A tryptophan near the amino terminus of Hsp20, a heat shock protein from Gallaecimonas, marked one edge of the binding site. From there the site ran along a helical stretch rich in aromatic and charged residues and onto neighbouring strands.

The target sequence was: MSLVTWDPFKEMDNLFNRYFQRQNREASGWLPAVDIDEDEQAFHLAFEVPGIAKENIEVSVHQGMLTVSGERSREEKGQNHRTERSYGKFSRSFSLPDNIDPGAIEARFDSGLLILALPKSKLLHEPKRIEVQ

The starting design, a helical minibinder of 94 residues, was: SEEVRAARRLQEFFRRGRGDPSVQALMRLMQRVAELLLRGDPGARAAREEFFSALRSHPEVQKIGMPDQALRDLIVEFYFEMDRVVDRLRRAAQ

All structures and binding effects described here were computed rather than measured, and may be mistaken. Each design was made from the best so far, the incumbent, and compared with it. Mutated residues belong to the binder, and the partners they touched to the target.

The first design put leucine in place of Gln24, which touched Phe9, and tyrosine in place of Phe80, which sat among Phe43, Phe94, Leu96, Pro97 and Leu118. Predicted affinity fell. No reliable complex was modelled, so a poor fit of the hydroxyl in that nonpolar pocket remained conjecture.

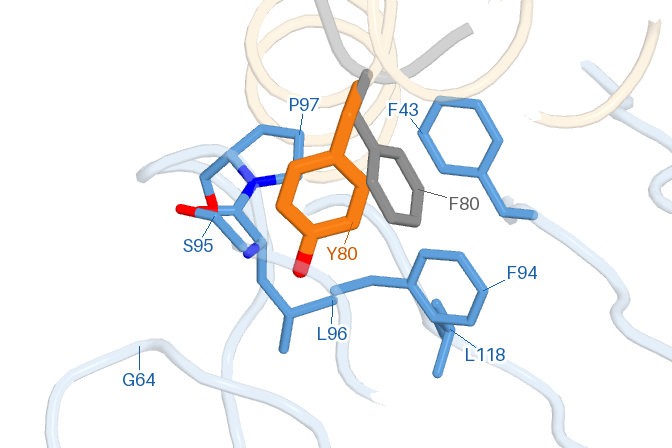
Tyrosine (orange) in place of Phe80 (gray) is overlaid on the earlier pose, with target residues including Phe43, Phe94 and Pro97 in blue. Throughout, dashed lines are the polar contacts of just the one model drawn; the text counts only contacts that most of the models share.

Next came proline in place of Phe14, which lay against Met12 and Phe16, and arginine in place of both Glu35, which had no steady partner, and Glu81, which paired with target Arg18. The design came out far behind in the prediction. It gave no dependable pose, though helix disruption by proline and repulsion between arginines were both plausible.

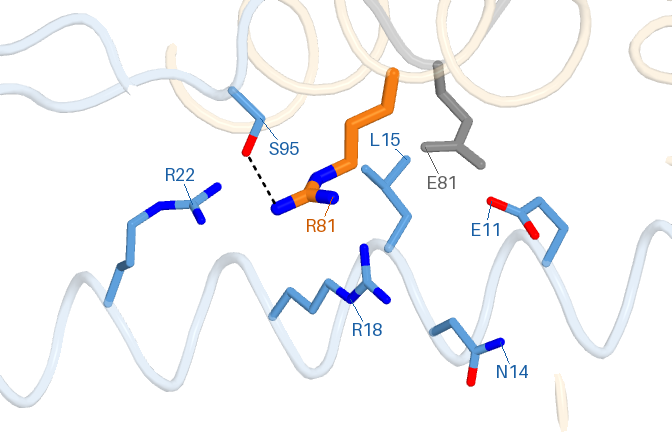
Arginine in place of Glu81 is shown with target Glu11, Arg18 and Arg22.

Glutamine in place of Glu81 was then combined with tyrosine in place of Asp83, which touched Phe43, Pro97 and Asn99. Each old acid lay near a target acid, Glu11 and Glu38 respectively. Predicted affinity rose, and this design became the incumbent. Gln81 hydrogen-bonded to target Glu11 and Arg18, while Tyr83 kept the hydrogen bond to Asn99 and extended its packing to Glu38 and Lys120. Relief of charge repulsion and the broader aromatic surface may both have helped.

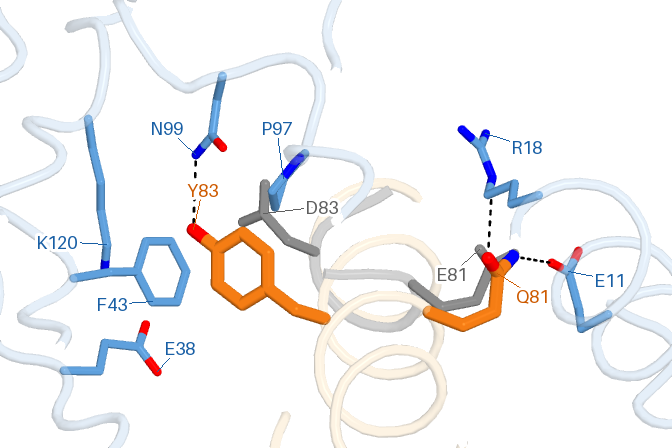
Tyrosine in place of Asp83 and glutamine in place of Glu81 appear with target Glu11, Arg18, Phe43 and Asn99.

Another design placed arginine in place of Val4, which touched Phe20 and Gln23, and leucine in place of Met30, in the second helix among Trp6, Pro8, Glu11 and Met12. It came out behind in the prediction. Arg4 lost Gln23 and Leu30 lost Glu11; branched leucine perhaps followed this surface less well than flexible methionine.

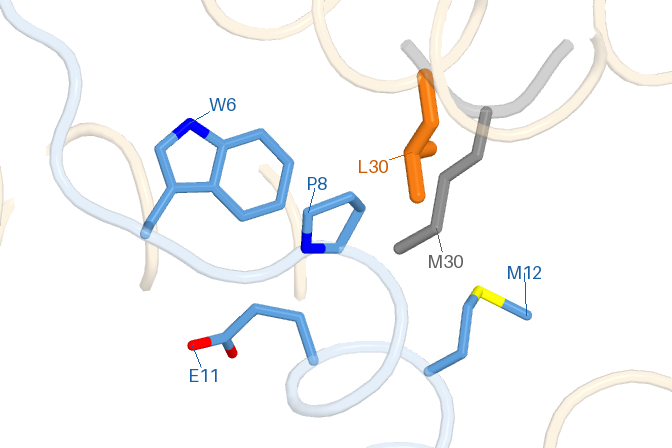
Leucine in place of Met30 is drawn with target Trp6, Pro8, Glu11 and Met12.

Glutamine in place of Arg15, the salt-bridge partner of Asp13, accompanied leucine in place of Asp73, which paired with Arg22 and Arg92. Predicted affinity fell. Gln15 still hydrogen-bonded to Asp13, and Leu73 met Tyr19, Leu31, Arg92 and Phe94, but these contacts apparently did not repay the lost ion pairs.

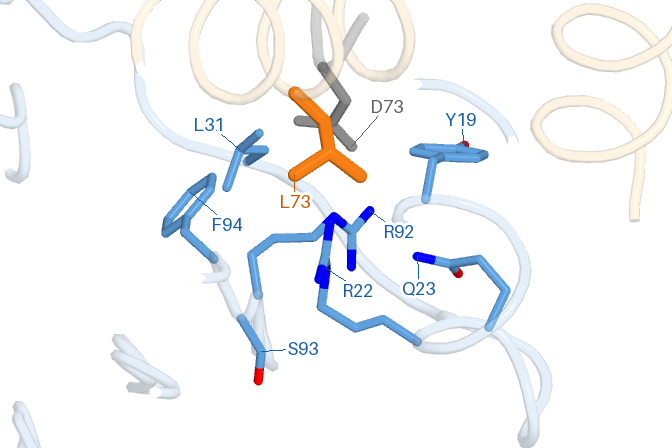
Leucine in place of Asp73 is shown with target Tyr19, Arg22 and Arg92.

The following design had histidine in place of Ser1, which made no lasting contact, and asparagine in place of Leu74, which rested on Phe16 and Tyr19. Predicted affinity fell sharply. Neither new residue held the target, and withdrawing a nonpolar side chain from two aromatic rings seemed the likelier cause.

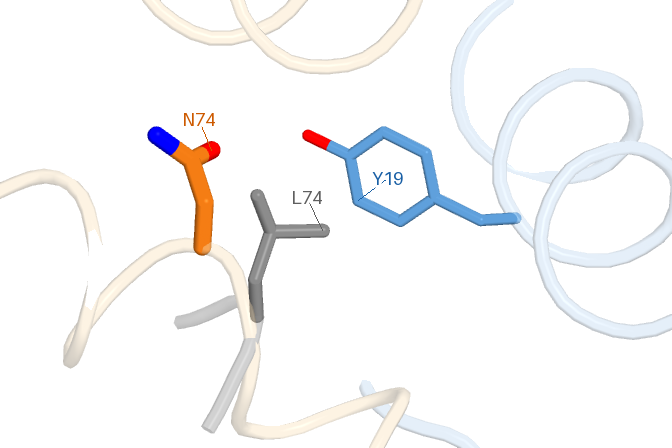
Asparagine in place of Leu74 appears with target Tyr19, the old binder overlaid on the new pose.

In the fifth helix, leucine in place of Ala70, which grazed Tyr19, was paired with lysine in place of Asp73, the partner of Arg22 and Arg92. This design came out ahead in the prediction and became the incumbent. Leu70 packed against Tyr19, while Lys73 lay along Tyr19 and Leu31 and formed a salt bridge with Glu26. Position 73 therefore did not require an acid. Unlike the earlier leucine, lysine offered both packing and an ion pair, although its share could not be separated from that of Leu70.

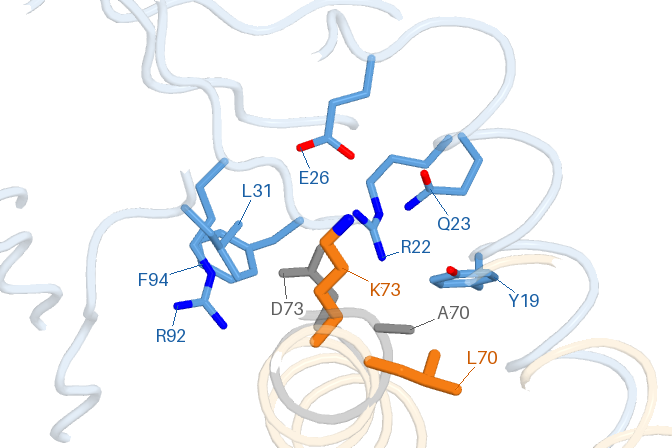
Lysine in place of Asp73 and leucine in place of Ala70 are drawn with target Tyr19, Glu26 and Leu31.

Arginine in place of Gln24, beside Phe9, came with phenylalanine in place of Met30, between Trp6 and Met12. Predicted affinity fell steeply. Arg24 only brushed Phe9, and Phe30 kept methionine's partners, but binder Phe78 lost Met12, hinting that the rigid ring disturbed nearby packing.

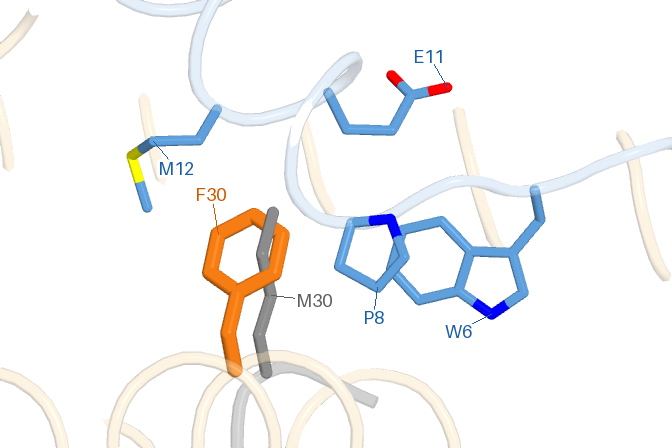
Phenylalanine in place of Met30 is shown with target Trp6, Pro8, Glu11 and Met12.

Arginine in place of Gln24 recurred with isoleucine in place of Leu10, which touched Phe16, and aspartate in place of Glu77, which touched Leu15 and paired with Arg22. Predicted affinity rose, and all three mutations entered the incumbent. Ile10 and Asp77 kept the same partners and Arg24 loosened from Phe9, while binder Ala7 gained Phe16 and binder Tyr83 regained Glu38. These small shifts did not clearly explain the gain, but the result cast suspicion on Phe30 in the preceding design.

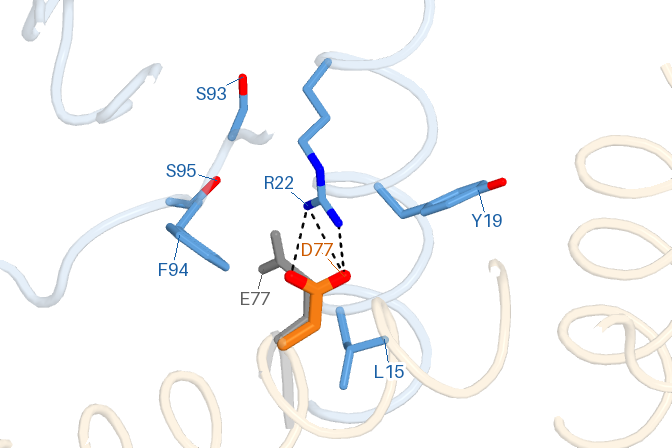
Aspartate in place of Glu77 appears with target Leu15, Tyr19 and Arg22.

Glutamate in place of Asp77, still paired with Arg22, was then joined by asparagine in place of Gln81, which touched Glu11 and Leu15, and glutamine in place of Tyr83, which covered the patch around Phe43. The prediction put this design far behind. Glu77 kept the salt bridge, but Asn81 made only glancing contacts and Gln83 retained Pro97 alone, suggesting that the smaller amides could not span their sites.

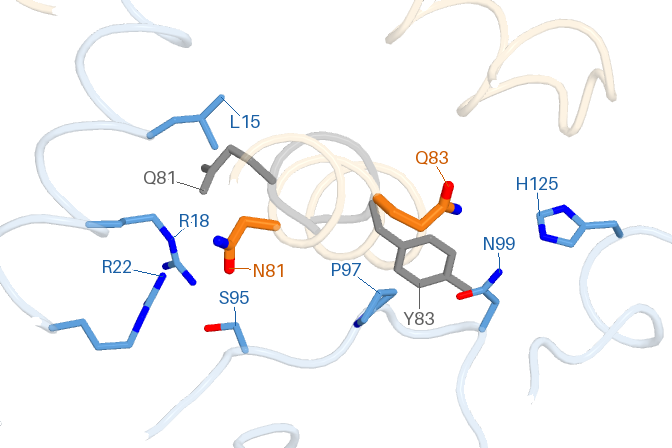
Glutamine in place of Tyr83 and asparagine in place of Gln81 are shown with target Leu15, Arg18 and Pro97, the old binder overlaid on the new pose.

Asparagine in place of Gln81 was also tested with phenylalanine in place of Arg91, which skimmed Leu124 and His125. Predicted affinity fell. Phe91 found no steady partner, while Asn81 hydrogen-bonded to target Glu11 and Arg18 but no longer packed against Leu15. Glutamine's extra methylene may thus have mattered.

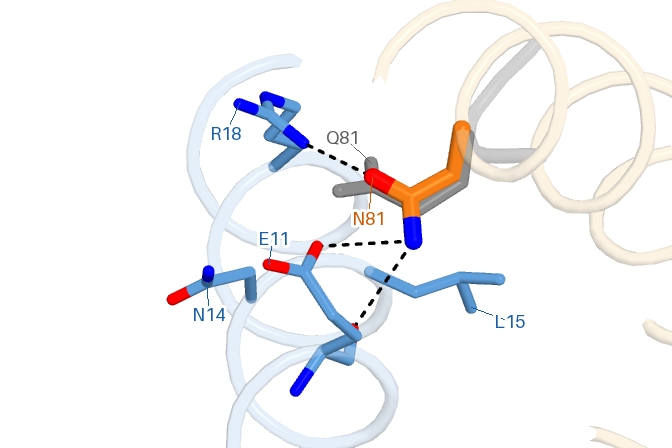
Asparagine in place of Gln81 is drawn with target Glu11, Leu15 and Arg18.

The second helix next received valine in place of Met27, which touched Pro8 and Phe9, and tryptophan in place of Gln31, which touched Leu3, Trp6 and Pro8. The design came out far behind in the prediction. Val27 added Met12 and Trp31 reached Glu11 and Leu15, yet binder Met30 lost Trp6. The bulky indole possibly made its contacts at the expense of established ones.

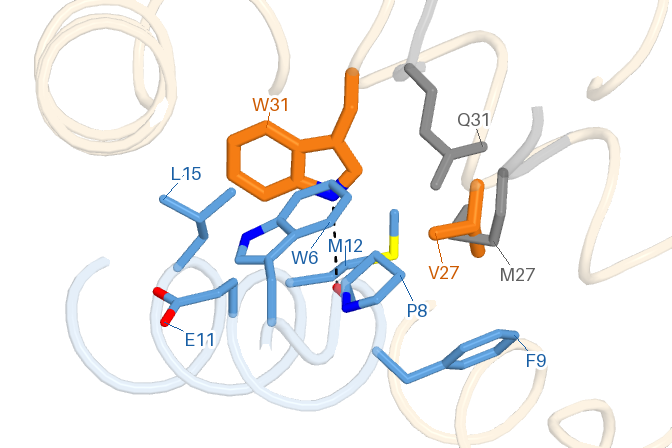
Tryptophan in place of Gln31 and valine in place of Met27 appear with target Trp6, Pro8 and Phe9, the old binder overlaid on the new pose.

Phenylalanine in place of Ile10, beside Phe16, was combined with leucine in place of binder Arg18 and lysine in place of Arg88; these arginines paired with Asp7 and Glu11 respectively. Predicted affinity fell markedly. Phe10 still met Phe16, but both salt bridges vanished, a likely cost that lysine's retained charge did not prevent.

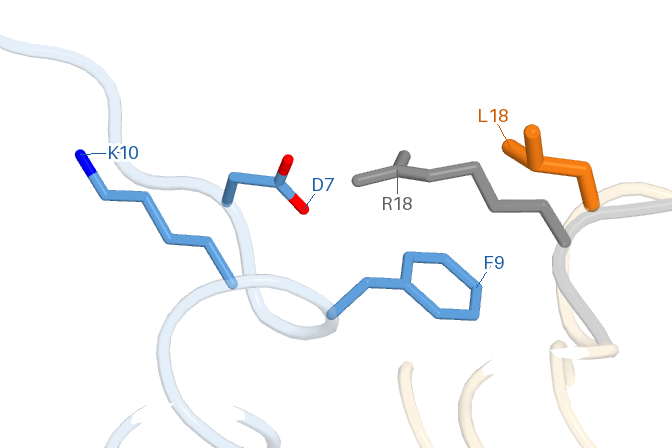
Leucine in place of binder Arg18 is shown with target Asp7, Phe9 and Lys10.

The first helix took alanine in place of Glu3, which hydrogen-bonded to Tyr19, and proline in place of Arg15, which paired with Asp13. This left the design far behind in the prediction. Both interactions disappeared, and the loss of the nearby bridge from binder Arg18 to Asp7 suggested that proline also distorted the helix end.

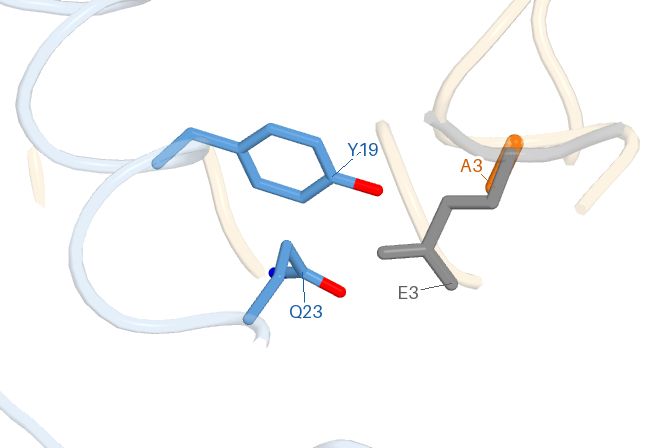
Alanine in place of Glu3 is drawn with target Tyr19 and Gln23.

Serine in place of Arg8, which lay on Phe20, accompanied tryptophan in place of Met30, in the cluster around Trp6. Predicted affinity fell by a wide margin. Ser8 kept Phe20, but Trp30 touched only Met12 and Leu15 and the binder shifted, as though the ring were too large for the site.

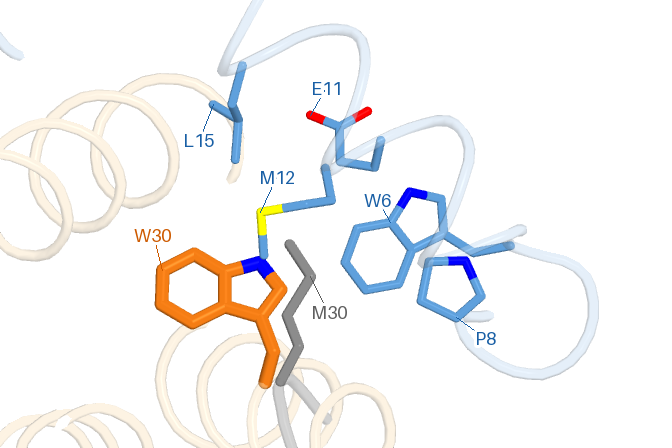
Tryptophan in place of Met30 appears with target Trp6, Met12 and Leu15.

Another design carried leucine in place of Tyr79 and methionine in place of Arg84. The tyrosine had touched Ile36 and Phe43 and hydrogen-bonded to Glu38, while the arginine had bonded to the backbone of Ser95 and Leu96. The design came out far behind in the prediction. No trustworthy pose emerged to explain this, although neither new side chain could donate those hydrogen bonds.

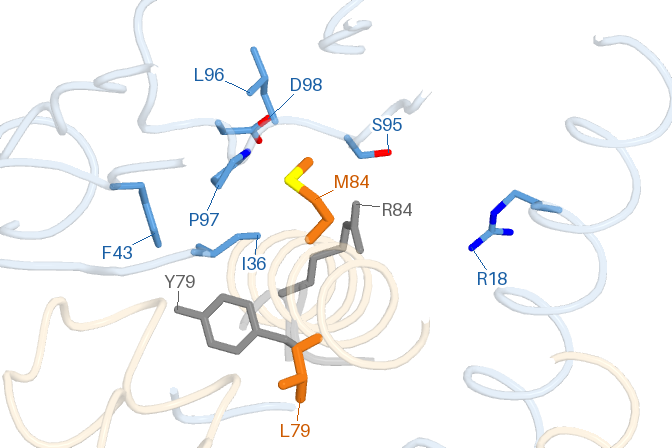
Methionine in place of Arg84 and leucine in place of Tyr79 are shown with target Ile36, Phe43, Ser95 and Leu96.

Tyrosine in place of Phe51, which touched Met12, came with isoleucine in place of Leu89, which touched Trp6. Predicted affinity was essentially unchanged, and the incumbent stayed. Both contacts faded while binder Met27 gained Met12, so they were perhaps minor or compensated.

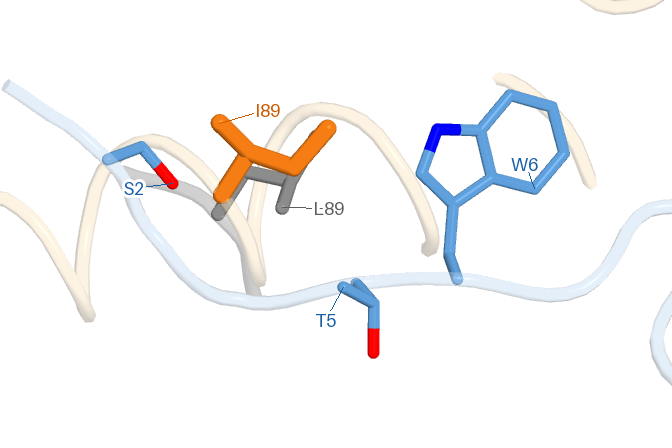
Isoleucine in place of Leu89 is drawn with target Ser2, Thr5 and Trp6.

Isoleucine in place of Tyr79 and serine in place of Tyr83 altered two residues that both met Glu38 and Phe43. Predicted affinity fell sharply. Neither replacement kept a steady contact and the binder moved, consistent with the rings having anchored the fifth helix.

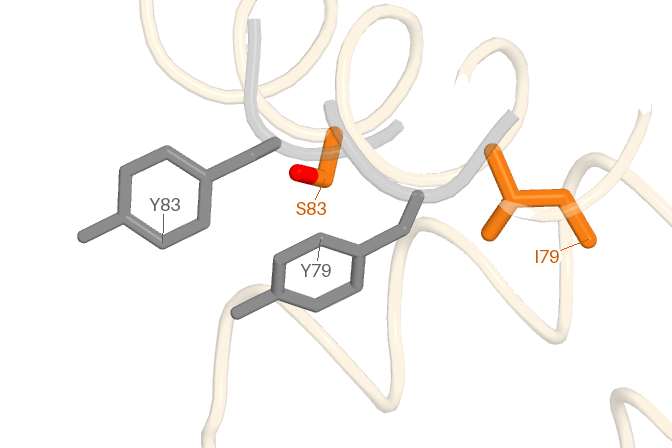
Serine in place of Tyr83 and isoleucine in place of Tyr79 appear with the old binder overlaid on the new pose.

The best design overall was the incumbent carrying Ile10, Arg24, Leu70, Lys73, Asp77, Gln81 and Tyr83. It came out far ahead of the starting design in the prediction, with a confidently modelled interface.

Its sequence was: SEEVRAARRIQEFFRRGRGDPSVRALMRLMQRVAELLLRGDPGARAAREEFFSALRSHPEVQKIGMPDQLLRKLIVDFYFQMYRVVDRLRRAAQ

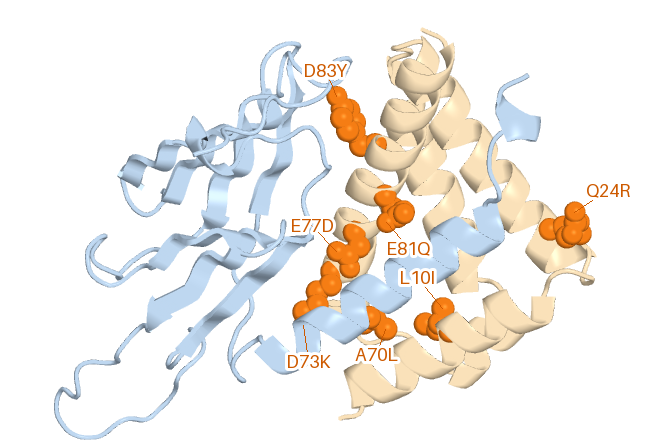
The whole final complex is shown with the target pale blue, the binder pale orange and side chains that differ from the start as orange spheres.

Because mutations were always made together, preferences at single positions remained inferences. Against the target's helical stretch, the predictions favored fitted nonpolar side chains: flexible Met30 beside Trp6, Phe14 and Leu74 on Phe16, and Leu70 on Tyr19. Around these they favored polar groups with the reach to meet their partners, namely arginines at binder positions 15, 18 and 88, Lys73 towards Glu26, an acid at 77 towards Arg22, and neutral Gln81 beside Glu11. On the strands and adjoining loop, they favored aromatic rings at binder positions 79, 80 and 83 around Phe43, with Arg84 bonding to the target backbone. They disfavored proline in the first helix, bulky rings at 30 and 31, asparagine at 74 or 81, and smaller replacements for Tyr79 and Tyr83.